User: The target is the SH2 domain of human tyrosine-protein kinase CSK: WFHGKITREQAERLLYPPETGLFLVRESTNYPGDYTLCVSCDGKVEHYRIMYHASKLSIDEEVYFENLMQLVEHYTSDADGLCTRLIKPK

The starting binder is a nanobody: EVQLLESGGGEVQPGGSLRLSCAASGFTFSRAAMSWYRQAPGKQREWVSTIRVGRPPEYAESVKGRFTISRDNAKNTLYLQMSSLRAEDTAVYYCARIRILYRNDRWVVGQPVWGQGTLVTVKP

The predicted pose of the binder on its target:
Amino acid sequence: WFHGKITREQAERLLYPPETGLFLVRESTNYPGDYTLCVSCDGKVEHYRIMYHASKLSIDEEVYFENLMQLVEHYTSDADGLCTRLIKPK
Amino acid sequence: EVQLLESGGGEVQPGGSLRLSCAASGFTFSRAAMSWYRQAPGKQREWVSTIRVGRPPEYAESVKGRFTISRDNAKNTLYLQMSSLRAEDTAVYYCARIRILYRNDRWVVGQPVWGQGTLVTVKP
Repeated sequence: WFHGKITREQAERLLYPPETGLFLVRESTNYPGDYTLCVSCDGKVEHYRIMYHASKLSIDEEVYFENLMQLVEHYTSDADGLCTRLIKPK
Repeated sequence: EVQLLESGGGEVQPGGSLRLSCAASGFTFSRAAMSWYRQAPGKQREWVSTIRVGRPPEYAESVKGRFTISRDNAKNTLYLQMSSLRAEDTAVYYCARIRILYRNDRWVVGQPVWGQGTLVTVKP
């Protein structure tokens, strides 16, 4: 599910055809050092900023993860504010 | 695994008081933003109050001064103290865990987790 440095548009093409819970993670081009969680919901791709803070990762600045694997595991089990749980990696 | 269980609803006279409780499990309650919403028969669910970690409580204008949101992190319980109740406060009251996320280059309220609701009826 990790695609490195791809654009928002490339991520949206990779998540086509839309399937709720289809997801990937990319490196952010607008926020160097951060990542973006890209999730397909209801025929649209939502882009969640994964902010890097003090060697930890967070989407909400309330729940923090040591790495992307732990972040993905959390949102696979609990949508926790995302539009859907993570279901299928691309 | 996330569960929210409301209680404390019931029938009350105008001007009366009730305290609603919401027992939470399946997440780190002490770090979560929590809200109360309500839905009167035939109406859309409307926001009542929000409590965020380290911030003052917030209230809808229609309840300001009459309702108080609070939390007990040791008991994983959210409260709504309601006073000076009116007929228009009759509704099913829902506890919600909310998240404020950075989505599509802006801060938004994410998809809430809802409880089952507890009915409050203010009699004539």

Where do they meet?

Reply: The binder's CDR3 loop lies along the target's His47 to Arg49 strand and reaches acidic loops around Asp60 and Asp80. Numbering is sequential along each chain, not an antibody scheme. All structures and binding effects here are computed, not observed.

User: Binder Ala32 grazes target Glu62, and binder Gln111 makes a backbone hydrogen bond with target Gly81. Does swapping Ala32 to Ser and Gln111 to Ile loosen the hold?

Reply: No, the predicted hold becomes slightly firmer, making this candidate the running best. Ile111 keeps the backbone bond and rests against target Cys83, while Ser32 has no stable contact. The added nonpolar contact may help, though neither swap is tested alone.

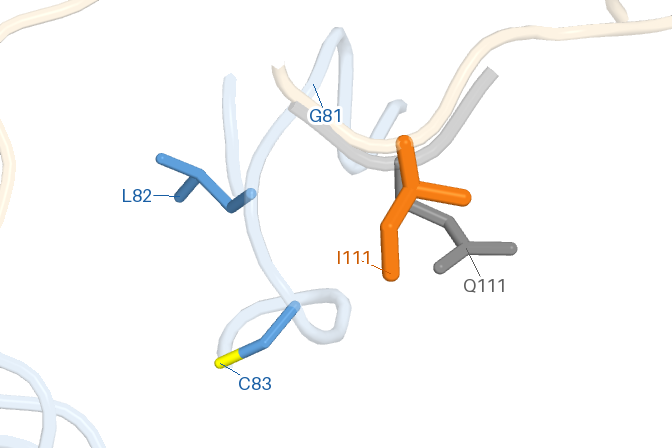
Gln111 to Ile near target Gly81, Leu82 and Cys83, with the old side chain gray, the new orange and target residues blue. Throughout, dashed lines are the polar contacts of just the one model drawn; the text counts only contacts that most of the models share.

User: Binder Ala33 also skims target Glu62. How does Ala33 to Asn affect recognition?

Reply: Predicted recognition looks essentially the same, so Ala33 stays. Asn33 hydrogen-bonds to Glu62, perhaps only replacing bonds to water.

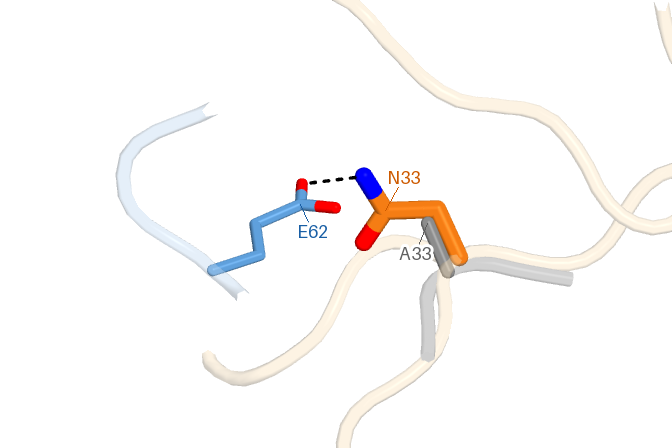
Ala33 to Asn beside target Glu62.

User: What happens to affinity with Arg99 to Ile, Ile100 to Arg, Tyr102 to Leu and Asp105 to Thr? Arg99 forms salt bridges with target Asp60, Glu62 and Asp80, and Tyr102 contacts target Tyr31 and Arg49. The other two hardly touch.

Reply: Predicted affinity falls sharply, and the candidate is dropped. No reliable pose emerges, so blaming lost salt bridges or aromatic packing is only an inference.

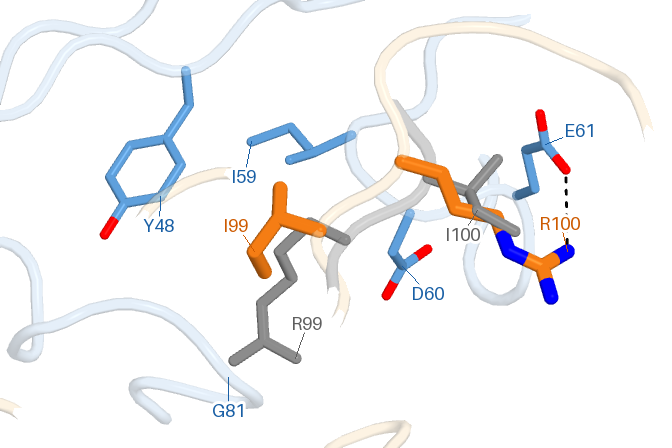
Arg99 to Ile and Ile100 to Arg near target Tyr48, Asp60 and Glu61, with the old binder laid onto the new pose.

User: Alongside Arg99's salt bridges, binder Leu101 nestles against target Tyr48, Ile59, Asp60, Gly81 and Leu82. Do Arg99 to Asn and Leu101 to Ile reduce the hold?

Reply: No, the modelled hold is about the same, and the running best stands. Ile101 covers the same patch, while Asn99 hydrogen-bonds to target Asp60 and the Asp80 backbone. Binder Arg55 gains a salt bridge to Glu62 as binder Arg97 loses one to Asp80, so gains and losses may cancel.

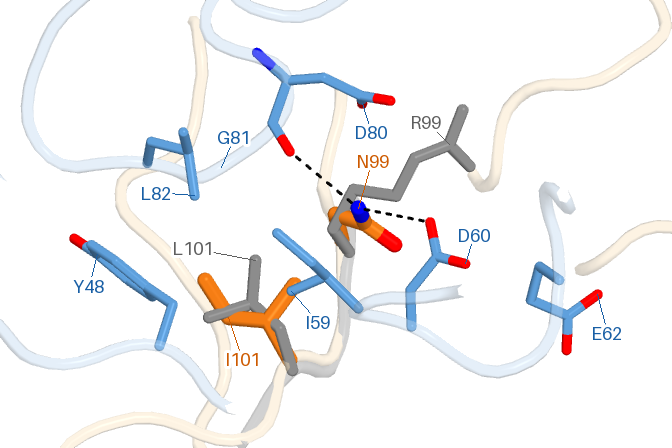
Leu101 to Ile and Arg99 to Asn near target Tyr48, Ile59, Asp60 and Asp80.

User: How does recognition respond to Arg52 to Gly, Arg97 to His, Tyr102 to Leu and Trp107 to Phe? Arg52 pairs with target Glu62, and Arg97 with target Asp78 and Asp80. Tyr102 lies against target Tyr31 and Arg49, and Trp107 against target Met51 and Glu61.

Reply: Predicted recognition suffers badly, so none is kept. The binder cannot be placed with confidence. Removing two positive charges and trimming two aromatic side chains plausibly costs too much, but no single culprit is identifiable.

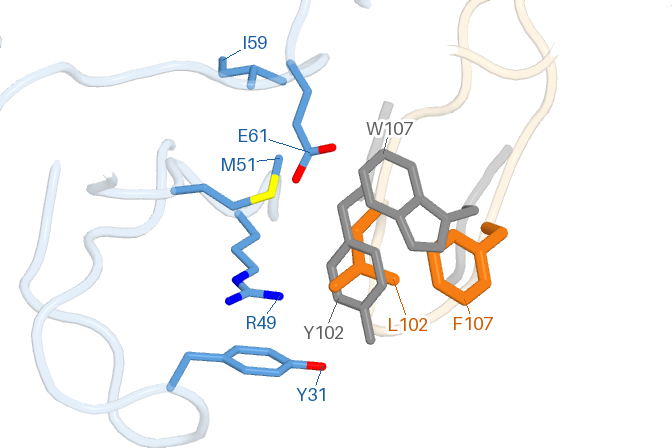
Tyr102 to Leu and Trp107 to Phe near target Tyr31, Arg49, Met51 and Glu61.

User: Suppose Arg99 to Asn and Leu101 to Ile, at the target's acidic loops and Tyr48 patch, come with Ala33 to Met and Asp105 to Gly. Ala33 grazes target Glu62, and Asp105 grazes target Arg8, Asn30 and Tyr31. What happens to affinity?

Reply: Predicted affinity rises, and all four swaps enter the running best. Asn99 again bonds to target Asp60 and Asp80, and Ile101 meets target Tyr48, Ile59 and Asp60. Met33 hardly touches, and Gly105 has no lasting contact. Since the first pair alone is neutral, at least one added swap seems to matter, though the contacts don't show why.

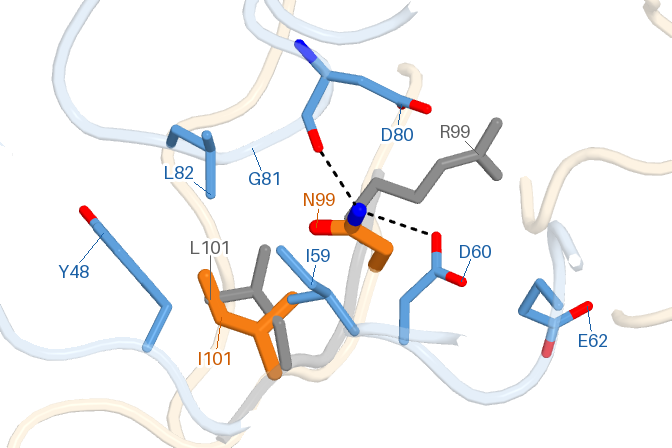
Leu101 to Ile and Arg99 to Asn among target Tyr48, Ile59, Asp60 and Asp80.

User: Is the hold reduced by Ile98 to Leu, Asn99 to Arg, Ile101 to Leu and Ile111 to Gln? Ile98 has no stable contact, Asn99 and Ile101 sit as just described, and Ile111 touches target Gly81 and Cys83.

Reply: Yes, the computed hold is reduced, and the running best stays. Arg99 regains its salt bridges, but Leu101 trades target Asp60 for Gly81, Gln111 loses Cys83, and Leu98 remains unengaged. The bridges apparently cannot carry this combination.

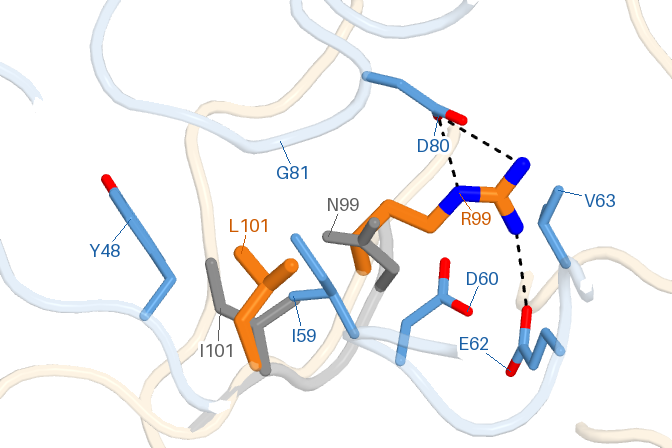
Asn99 to Arg and Ile101 to Leu near target Tyr48, Asp60, Glu62 and Asp80.

User: Binder Arg103 pairs with target Glu46 and leans on Tyr48, while binder Asn104 hydrogen-bonds to target Glu46 and the His47 backbone. How do Arg103 to His and Asn104 to Arg affect recognition?

Reply: Recognition is predicted to suffer greatly, so both are discarded. There is no trustworthy pose. Mostly neutral histidine may forfeit the salt bridge, and long arginine may miss asparagine's close bonds to the strand.

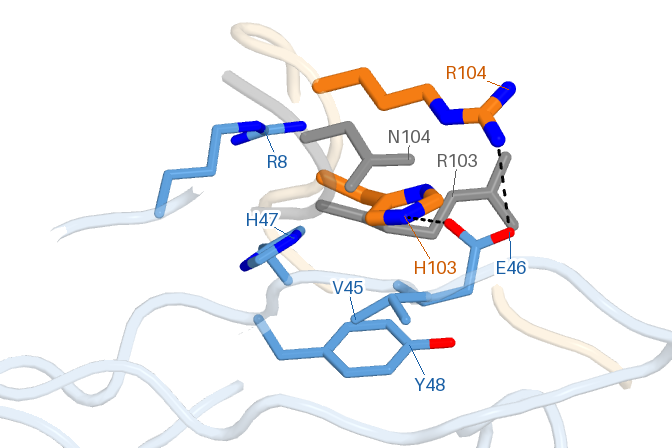
Arg103 to His and Asn104 to Arg near target Glu46, His47 and Tyr48.

User: What happens to affinity with Asn99 to Arg alone, replacing the hydrogen bonds to target Asp60 and Asp80?

Reply: Expected affinity falls, so Asn99 stays. Arginine forms salt bridges with target Asp60, Glu62 and Asp80, but binder Ile101 loses contact with Asp60. In this background, confining a long, charged side chain may cost more than the bridges repay.

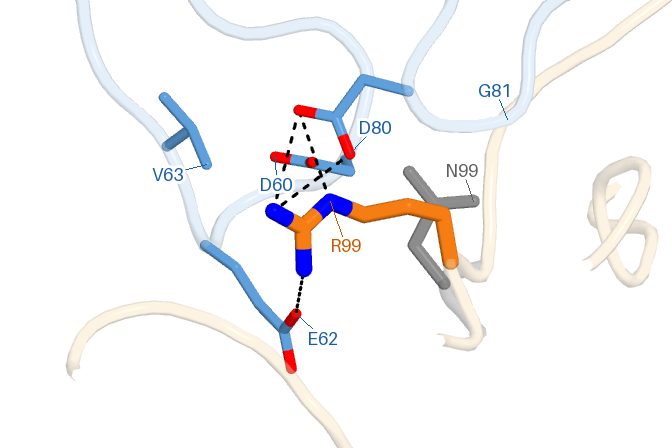
Asn99 to Arg near target Asp60, Glu62 and Asp80.

User: Does Asn99 to Tyr, replacing those same bonds, weaken the hold?

Reply: Yes, the predicted hold is far weaker, and Asn99 remains. No dependable pose is available, but the rigid ring may be too bulky between the acidic loops.

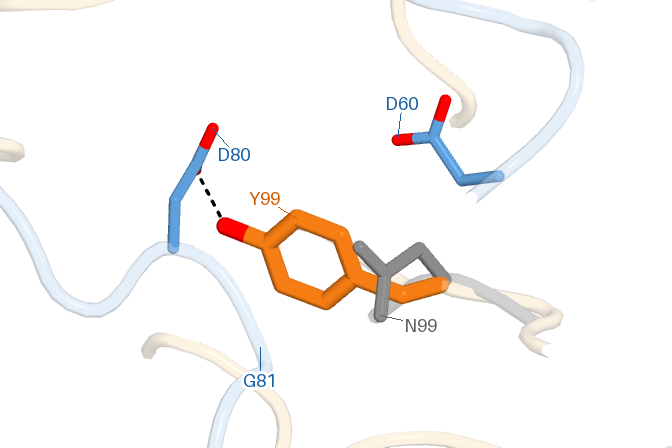
Asn99 to Tyr near target Asp60, Asp80 and Gly81.

User: Binder Met33 brushes target Glu62. How is recognition affected by Met33 to Ala with Asn99 to Arg, again replacing asparagine's bonds?

Reply: Modelled recognition suffers, and neither is kept. Ala33 still only brushes Glu62, and Arg99 restores its bridges. The arginine swap could account for the decline, given its effect alone.

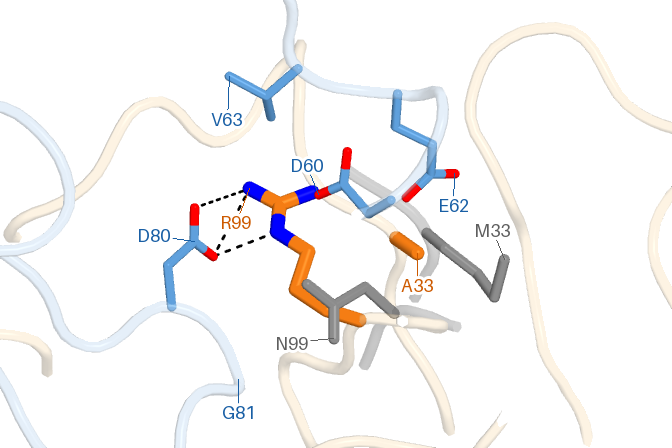
Asn99 to Arg and Met33 to Ala near target Asp60, Glu62 and Asp80.

User: Binder Arg31 lightly touches target Glu62, Val63 and Tyr64. What happens to affinity with Arg31 to Thr?

Reply: Predicted affinity rises slightly, and this candidate becomes the running best. Thr31 merely skims Glu62, so the contacts don't explain the gain.

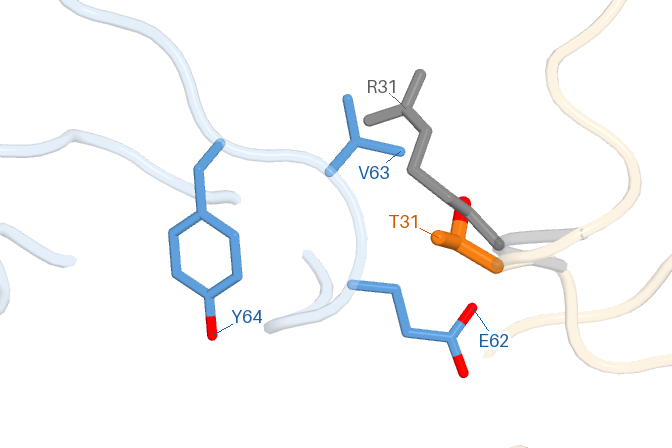
Arg31 to Thr near target Glu62, Val63 and Tyr64.

User: Do Thr31 to Arg, Met33 to Ala, Ile101 to Leu and Ile111 to Glu loosen the hold? The first two graze target Glu62, Ile101 meets target Tyr48, Ile59 and Asp60, and Ile111 meets target Gly81 and Cys83.

Reply: Yes, the computed hold loosens, leaving the running best unchanged. Leu101 trades target Asp60 for Gly81, Glu111 loses Cys83, and binder Arg103 loses its salt bridge to target Glu46. Any of these might contribute.

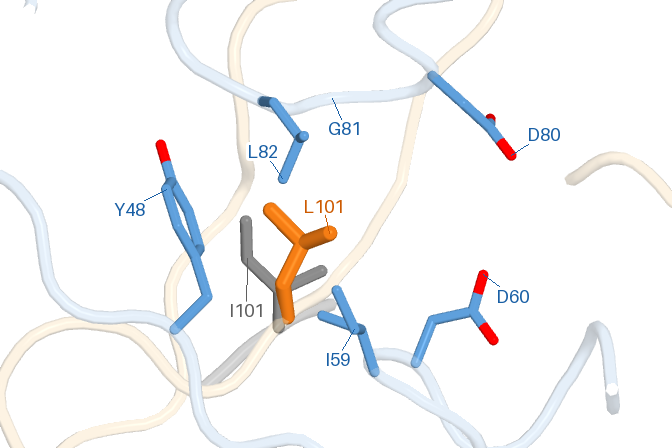
Ile101 to Leu near target Tyr48, Ile59, Asp60 and Gly81.

User: With binder Thr31 just skimming target Glu62, how does Thr31 to His affect recognition?

Reply: Predicted recognition is essentially unchanged, so Thr31 stays. His31 also skims Glu62, while binder Tyr102 stops packing against target Tyr31. This peripheral position seems fairly tolerant.

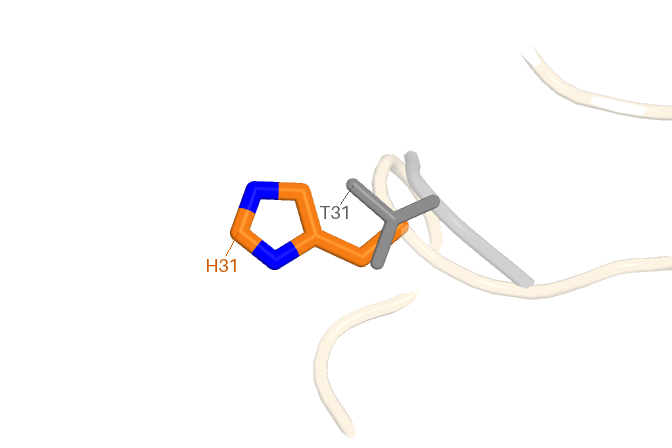
Thr31 to His, with no target residue close enough to draw.

User: Which candidate is best overall?

Reply: The one carrying Arg31 to Thr, Ala32 to Ser, Ala33 to Met, Arg99 to Asn, Leu101 to Ile, Asp105 to Gly and Gln111 to Ile. It is predicted to bind far better than the start, with moderate confidence in its interface.

Its sequence is: EVQLLESGGGEVQPGGSLRLSCAASGFTFSTSMMSWYRQAPGKQREWVSTIRVGRPPEYAESVKGRFTISRDNAKNTLYLQMSSLRAEDTAVYYCARINIIYRNGRWVVGIPVWGQGTLVTVKP

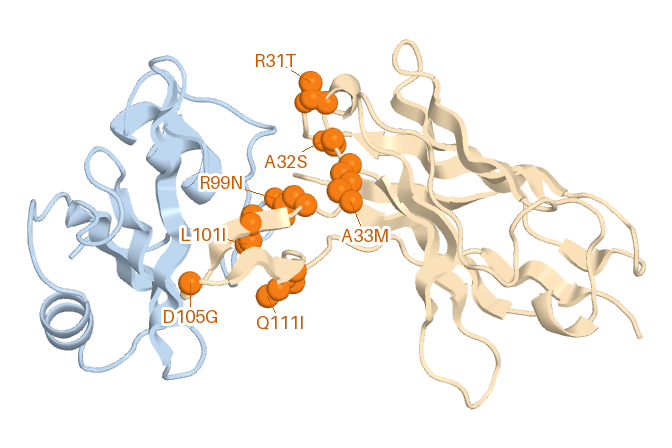
The final complex, with the target pale blue, the binder pale orange and side chains that differ from the start as orange spheres.

User: What does this target want from a binder?

Reply: The predictions favor compact, polar Asn99 between target Asp60 and Asp80, with nonpolar Ile101 against target Tyr48 and Ile59, and Ile111 against target Cys83, though neither isoleucine is tested alone.

They also favor keeping aromatic Tyr102, positive Arg103 and hydrogen-bonding Asn104 along the target's strand, Trp107 on target Met51, and binder Arg52 and Arg97 facing the acidic loops. That evidence comes from grouped swaps, and replacing several of these together is best avoided. At binder position 99, the predictions disfavor tyrosine and, in the improved background, arginine, despite its extra salt bridges.